# Mutations at the interface of a rubrerythrin-domain minibinder

Target, a rubrerythrin diiron-binding domain-containing protein from Thermotogota: MFSAHEILDIALNIEVEGFKFYREMADKAKDESTRSTFKFLAAQEEEHMVTFRTLLKKFEDEAQDLLNWDEATEYLKTLSEHKVFPDAKTLEEMFKDSTPEEVIKYAIEREKDTVIFYYELLDMLRDYEAKEAVNKIIKEEKKHVVILRELL

Starting minibinder, 85 residues: MSIYVMHYFMLRVIYRRLRNRDNSPDVRIARRLYRRARRLFRRFRREQARNGTVSLRTAVRFPETLIRLAQQLLRIIERLRRRRQ

The predicted pose of the binder on its target:
């Protein structure tokens, strides 16, 4: 469905959003342990941004306009069914107020989603160097889940 | 809610591939929905930065808009596939 260049560009954007998230949460953290953890995670996300930018340059000339219509159709059908996202009632219960614990739980879900996505990226990549870099990042993202859970 | 962001970027790729291959009203609707999704994405980001989470309004409206965009892109793809047969 997506080219390696397109998938890597999506990954870069995800890391940019993660960097901004952790940087801003570090600025607002009241507890030193939490602040230090968020600063560390932001630095890790920034390193991942550099990695993905380097990989994007490698695949710059391999960006092909090849759309797999069957895969795109199946993806769009799945998303259209409304089962992918929580319903409004569930959301109302989740979003009463934000607390430090809610922020940490949210961050954990972000890391888990990122790990799942990057495993799919591995399956789409053919280049050994790119696969090795992504594998290293996956291992780091898994450690982020553990680190964040320890703050709870 | 990282899943919302991932689906936004994936739909952006599909929309960008389709927007110049079709000139029906469905493309105009998809463009409008994409712009709305982009505004909701920006709001989602600002709320996360400010509060660490997102408001209920954004959490409801963002996926609703993503679903509607997906439906419009599906209509465009189905039309294009029929024309190729």
């Amino acid at each position: 469905m997506f080219s390696a260049h397109e998938i890597l560009d999506i990954a870069l954007n995800i890391e940019v959003e993660g960097f901004k998230f952790y940087r801003e949460m570090a600025d607002k953290a009241k507890d030193e342990s939490t602040r230090s953890t968020f600063k560390f995670l932001a630095a890790q996300e920034e390193e991942h941004m550099v990695t993905f930018r380097t990989l994007l340059k490698k695949f710059e000339d391999e960006a092909q306009d090849l759309l797999n219509w069957d895969e795109a159709t199946e993806y769009l059908k799945t998303l259209s069914e409304h089962k992918v996202f929580p319903d409004a009632k569930t959301l109302e219960e989740m979003f009463k107020d934000s607390t430090p614990e809610e922020v940490i739980k949210y961050a954990i879900e972000r890391e888990k989603d990122t790990v799942i996505f990057y495993y799919e990226l591995l399956d789409m990549l053919r280049d050994y160097e790119a696969k090795e870099a992504v594998n290293k990042i996956i291992k780091e993202e898994k450690k982020h889940v553990v680190i964040l859970r320890e703050l709870l | 809610m990282s899943i919302y962001v991932m689906h936004y970027f994936m739909l952006r790729v599909i929309y960008r591939r389709l927007r110049n291959r079709d000139n029906s009203p469905d493309v105009r609707i998809a463009r409008r929905l994409y712009r709305r999704a982009r505004r909701l994405f920006r709001r989602f980001r600002r709320e996360q930065a400010r509060n660490g989470t997102v408001s209920l309004r954004t959490a409801v409206r963002f996926p609703e808009t993503l679903i509607r965009l997906a439906q419009q892109l599906l209509r465009i793809i189905e039309r294009l596939r029929r024309r190729r047969q």

The site is largely helical. Binder helix 1 lies along target F2, I10, I14, Y75 and F117, helix 2 passes E17 and Y106, and helix 3 covers W69, L76, L79 and F85. All structures and binding effects described here are computed, and none has been measured. Each round mutates the incumbent, the best design so far.

## Round 1: V60M and Q71S

In binder helix 3, V60 grazes target L91 and Q71 grazes target S80. Predicted affinity falls, so the starting design stays. Both new side chains remain marginal, while binder Y4 trades packing against target F85 for a hydrogen bond to H82. That shift may contribute, but cannot be assigned to either mutation.

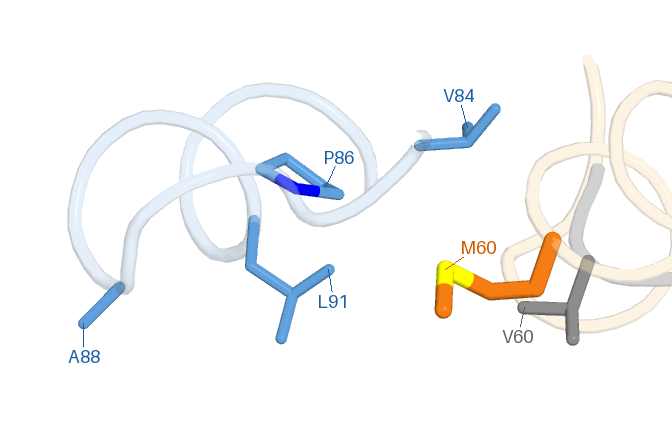
V60M near target V84, P86, A88 and L91, with the old side chain gray, the new one orange and target residues blue. The close-ups each come from a single predicted structure, whose polar contacts are dashed; the text goes by what most predictions agree on, which may be fewer bonds.

## Round 2: R50Y

Binder R50, in helix 2, hydrogen-bonds through its backbone to target K28. Predicted affinity is essentially unchanged, and the mutation is dropped. Tyrosine keeps the bond, probably because it needs no particular side chain.

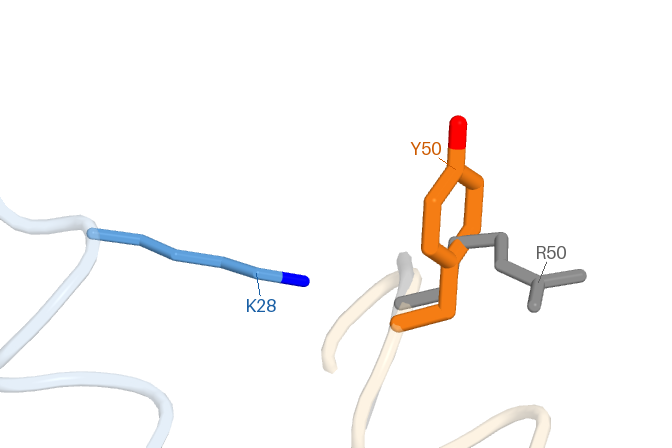
R50Y beside target K28.

## Round 3: T53I and Q71K

Binder loop residue T53 brushes target S98 and E102, and Q71 just reaches target S80. Predicted affinity rises, making this the incumbent. I53 settles against target F95, S98 and Y106, and K71 against target S80. Isoleucine plausibly suits the aromatic patch better than polar threonine, although lysine may share the credit.

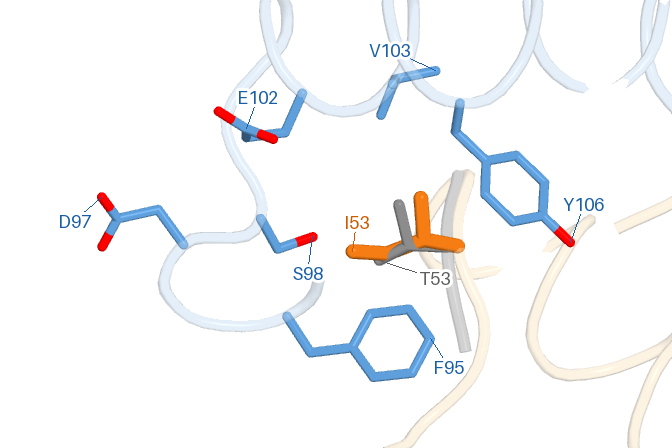
T53I among target F95, S98, E102 and Y106.

## Round 4: I3L and L11F

In binder helix 1, I3 contacts target V84 and F85, and L11 contacts target L79. Predicted affinity falls sharply, and the incumbent stands. The variant cannot be placed reliably on the target, leaving no contacts to interpret. Crowding by the larger ring is one possibility.

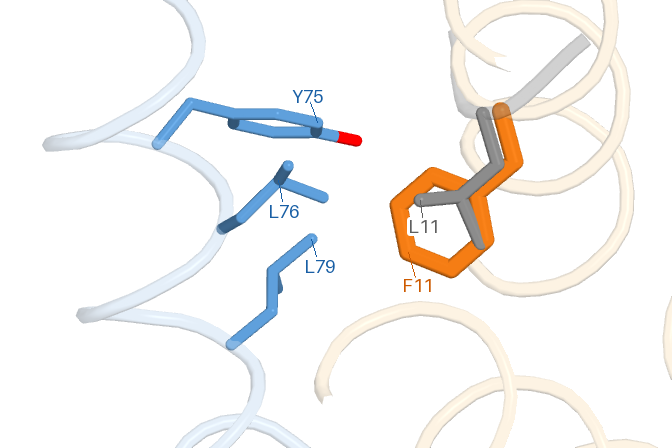
L11F with target Y75, L76 and L79.

## Round 5: L11V and I67M

Binder L11 rests on target L79, and I67, in helix 3, on target S80 and F85. The pair is rejected after a steep fall in predicted affinity. Again no dependable binding arrangement emerges. Losses with both larger and smaller residues suggest that position 11 prefers leucine's shape, but neither replacement is tested alone.

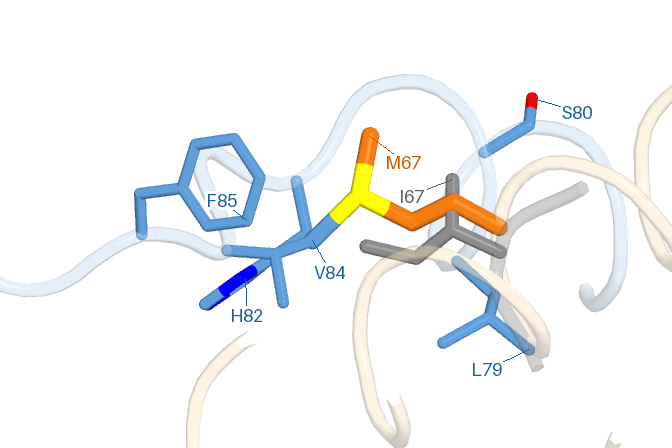
I67M near target L79, S80 and F85.

## Round 6: R43Q

Binder R43, in helix 2, has no consistent contact with the target. Predicted affinity holds about level, and arginine stays. Glutamine finds no partner either, which likely explains the indifference.

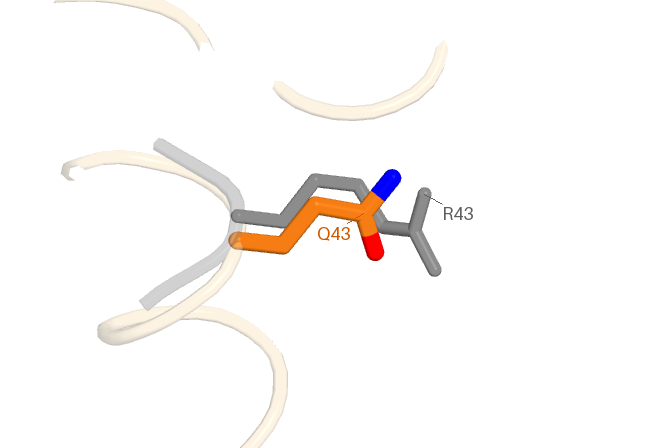
R43Q, with no target residue close enough to draw.

## Round 7: V5E and P63G

Binder V5, in helix 1, skims target E17, while P63, in helix 3, lies against target F85. Predicted affinity rises sharply, and both mutations enter the incumbent. E5 forms a salt bridge with target R110, despite sitting near the like charge of target E17, and G63 scarcely reaches F85. The bridge may outweigh the repulsion, and removing proline may relax helix 3. Their contributions are not separated.

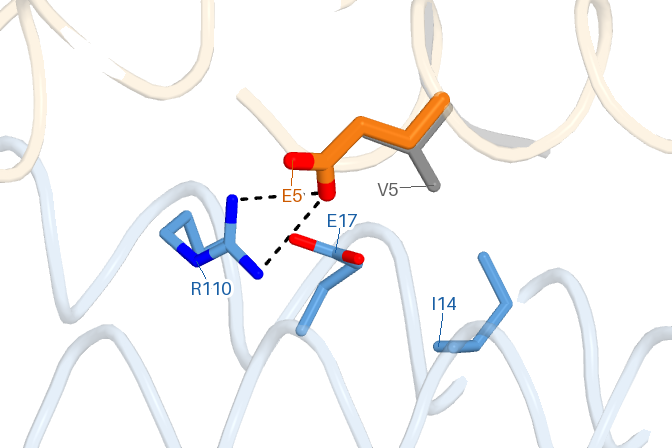
V5E with target I14, E17 and R110.

## Round 8: V13I

Binder V13, in helix 1, nestles among target F2, E6 and I10. With isoleucine, predicted affinity falls, so valine is kept. I13 has the same partners, while binder M1 leaves target P86, M94 and E109. An extra methyl group may nudge the helix, though the local contacts do not explain the loss.

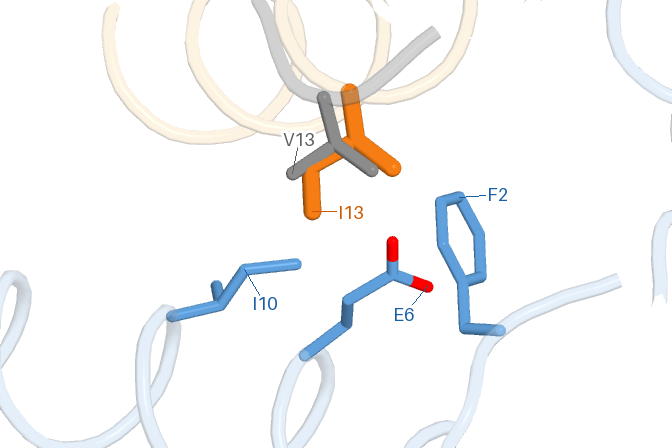
V13I among target F2, E6 and I10.

## Round 9: F9Y

The ring of binder F9, in helix 1, spans target I10, N13, I14 and E17. Predicted affinity falls, and the incumbent remains. Of these target partners, Y9 retains only I10 and N13, suggesting that the added hydroxyl fits poorly on this partly nonpolar surface.

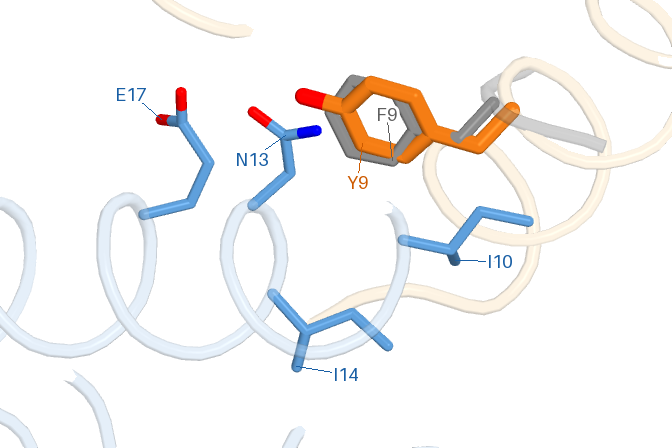
F9Y against target I10, N13, I14 and E17.

## Round 10: H7S and R17L

In binder helix 1, H7 hydrogen-bonds to target Y75 and touches L79, V84 and F85. Binder R17 forms a salt bridge with target E6 and touches target L66. A large fall in predicted affinity rules the pair out. S7 keeps only target L79 and F85, while L17 meets target F2, D65 and L67. The new packing apparently cannot replace the lost polar interactions.

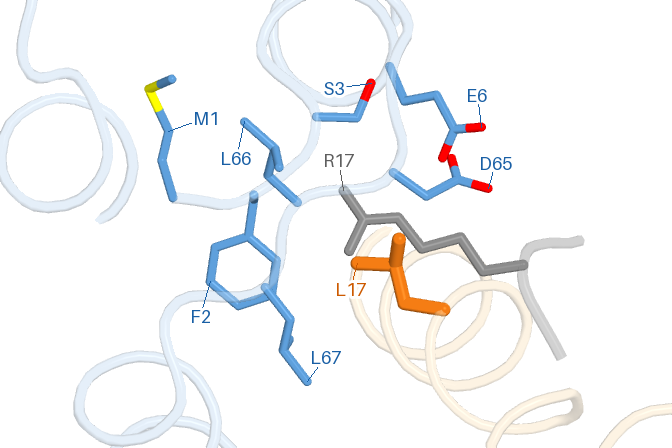
R17L near target F2, E6, D65 and L67.

## Round 11: R12Y and R17A

Binder R12, also in helix 1, lightly touches target N13, while R17 pairs with target E6. Predicted affinity again falls steeply, and both arginines stay. Y12 has no stable partner, and A17 reaches only target F2. The missing salt bridge is a likely cause shared with round 10, although both variants carry a second mutation.

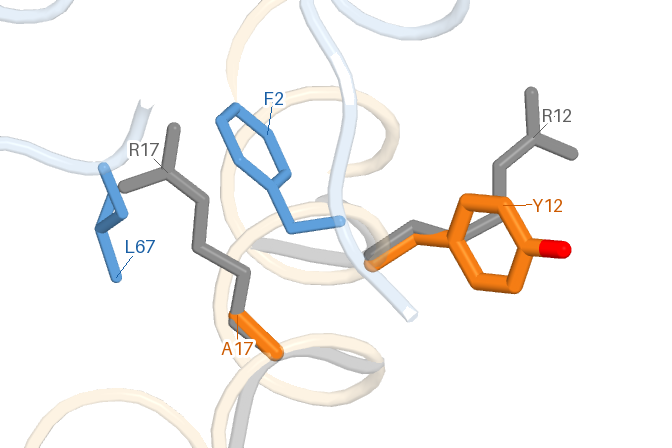
R17A and R12Y with target F2 and L67, the old binder overlaid on the new pose.

## Round 12: S2H and R84Y

Binder S2 begins helix 1, hydrogen-bonding to target T114 and the R110 backbone. Binder R84 ends helix 3 against target W69. Predicted affinity falls, and neither mutation is kept. H2 touches target Y106 and R110 without serine's bonds, and Y84 loses hold of W69. Either loss could be responsible.

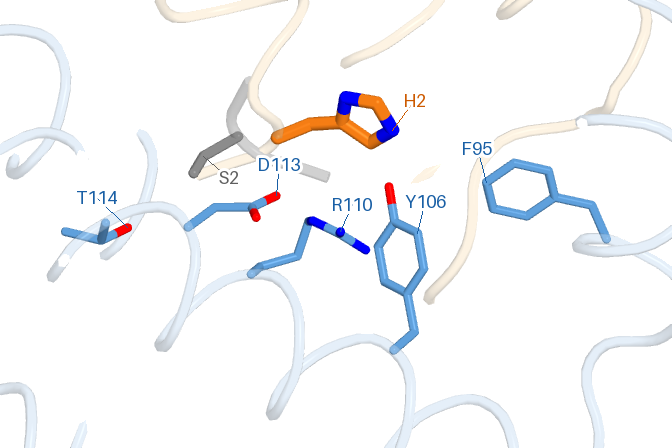
S2H near target Y106, R110, D113 and T114.

## Round 13: L18F and L66Y

Binder L18, in helix 1, meets target W69, and binder L66, in helix 3, meets target F85. The incumbent survives as predicted affinity falls sharply. F18 has no lasting target contact, whereas Y66 still touches F85. The lost tryptophan packing may matter, but either ring could also disturb the binder's own helix packing.

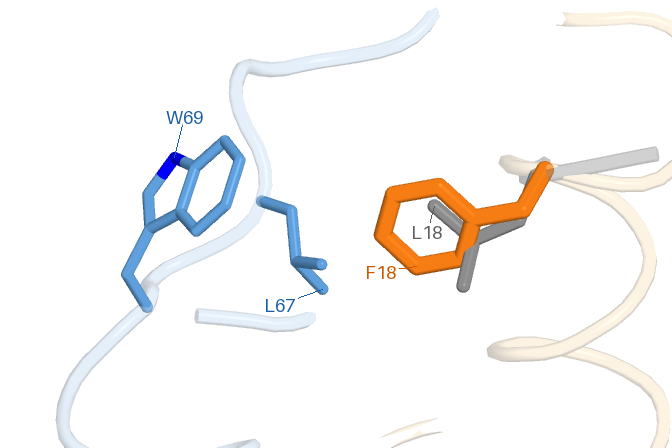
L18F with target L67 and W69.

## Round 14: V54P

Binder loop residue V54 makes glancing contact with target F95 and Y106. Predicted affinity hardly moves, and valine remains. P54 engages both rings more fully, and binder N51 gains a backbone hydrogen bond to target S98. The contacts do not explain why these additions bring no benefit.

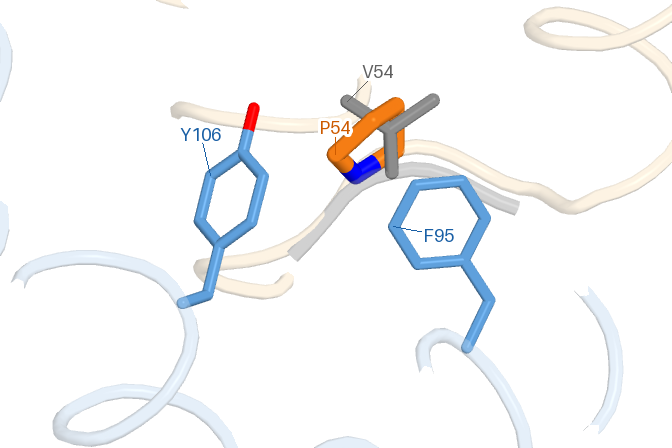
V54P beside target F95 and Y106.

## Round 15: I3N and R84A

Binder I3 touches target V84 and bonds through its backbone to D113, while binder R84 lies on target W69. Predicted affinity falls, and the pair is discarded. N3 merely rests against D113, A84 loses W69, and binder S2 loses its bonds to target R110 and T114. The resemblance to round 12 suggests that the serine bonds, the tryptophan contact or both are useful.

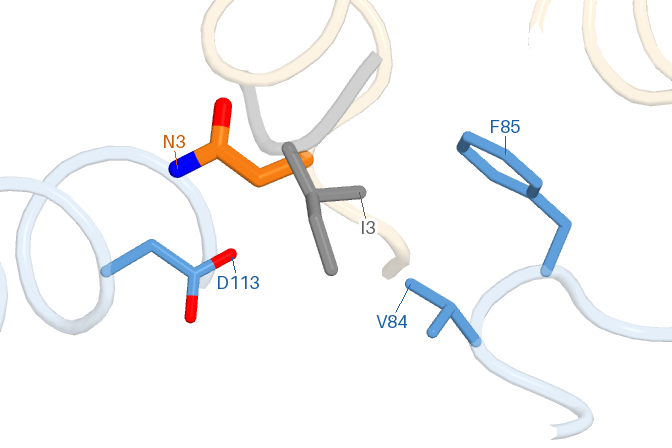
I3N with target V84, F85 and D113.

## Round 16: L66M

Binder L66, which contacts target F85, now changes alone. Predicted affinity stays about the same, and leucine is retained. M66 preserves the contact, so a flexible nonpolar chain of similar size appears adequate.

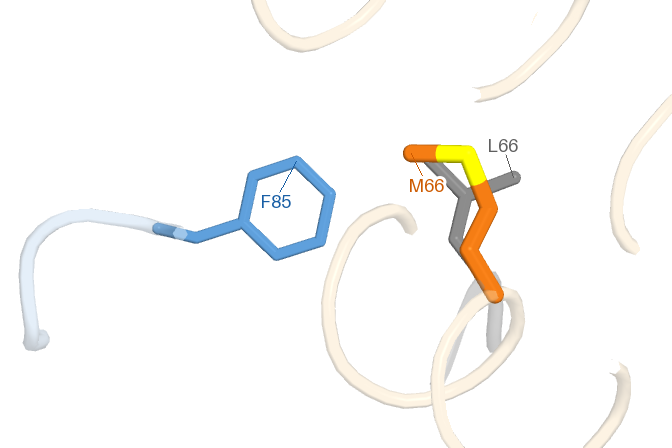
L66M against target F85.

## Round 17: M6I

Binder M6, in helix 1, contacts target I14, D113, T114 and F117. Predicted affinity rises, and the variant becomes the incumbent. I6 keeps just the nonpolar partners, target I14 and F117, while binder I3 gains packing against target F85 and D113. The compact, branched side chain may seat the helix better and lose less freedom on binding.

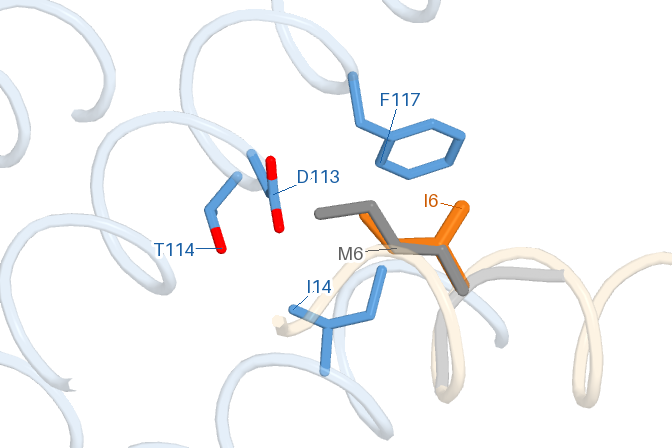
M6I among target I14, D113, T114 and F117.

## Round 18: I14W and A49Y

Binder I14, in helix 1, sits against target F2, Y75 and L76, and binder A49, in helix 2, against target E24. Predicted affinity falls, leaving the incumbent in place. W14 exchanges target L76 for A72, while Y49 reaches target E17, K20 and F21 and makes a backbone bond to K28. Binder M1 leaves target F95 and Y106, so the added bulk may shift the binder.

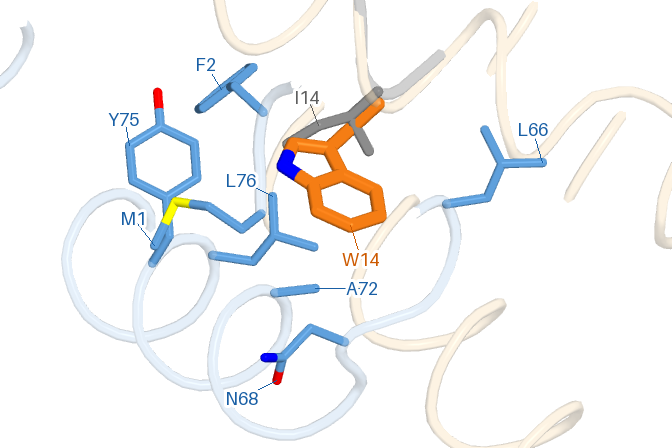
I14W near target F2, A72, Y75 and L76.

## The design with V5E, M6I, T53I, P63G and Q71K

The best design comes from round 17. Its predicted affinity is far above that of the start, and its interface is modelled with confidence.

Final sequence: MSIYEIHYFMLRVIYRRLRNRDNSPDVRIARRLYRRARRLFRRFRREQARNGIVSLRTAVRFGETLIRLAKQLLRIIERLRRRRQ

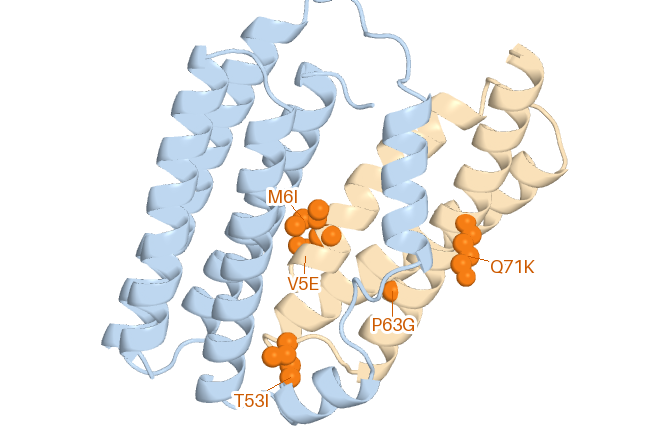
The final complex, with the target pale blue, the binder pale orange and the mutated side chains as orange spheres.

## What the target wants from a binder

The predictions favor a closely fitted nonpolar face on binder helix 1. Single mutations give the clearest evidence: isoleucine over methionine at position 6, phenylalanine over tyrosine at 9, and valine over isoleucine at 13. Paired mutations more tentatively support keeping binder I3, L11, I14, L18 and I67, along with R84 against target W69.

The favored polar groups have specific partners: binder S2 with target T114, binder H7 with target Y75, and binder R17 with target E6. Two pairs of mutations also improve predicted affinity. One places glutamate at binder position 5, facing target R110, with glycine at 63. The other places isoleucine at 53, facing target Y106, with lysine at 71.

Binder positions 43, 50 and 54 tolerate the replacements tried, and 66 accepts methionine. The predictions argue against adding aromatic bulk to the already packed face of helix 1, and against trading its hydrogen bonds or salt bridges for packing alone.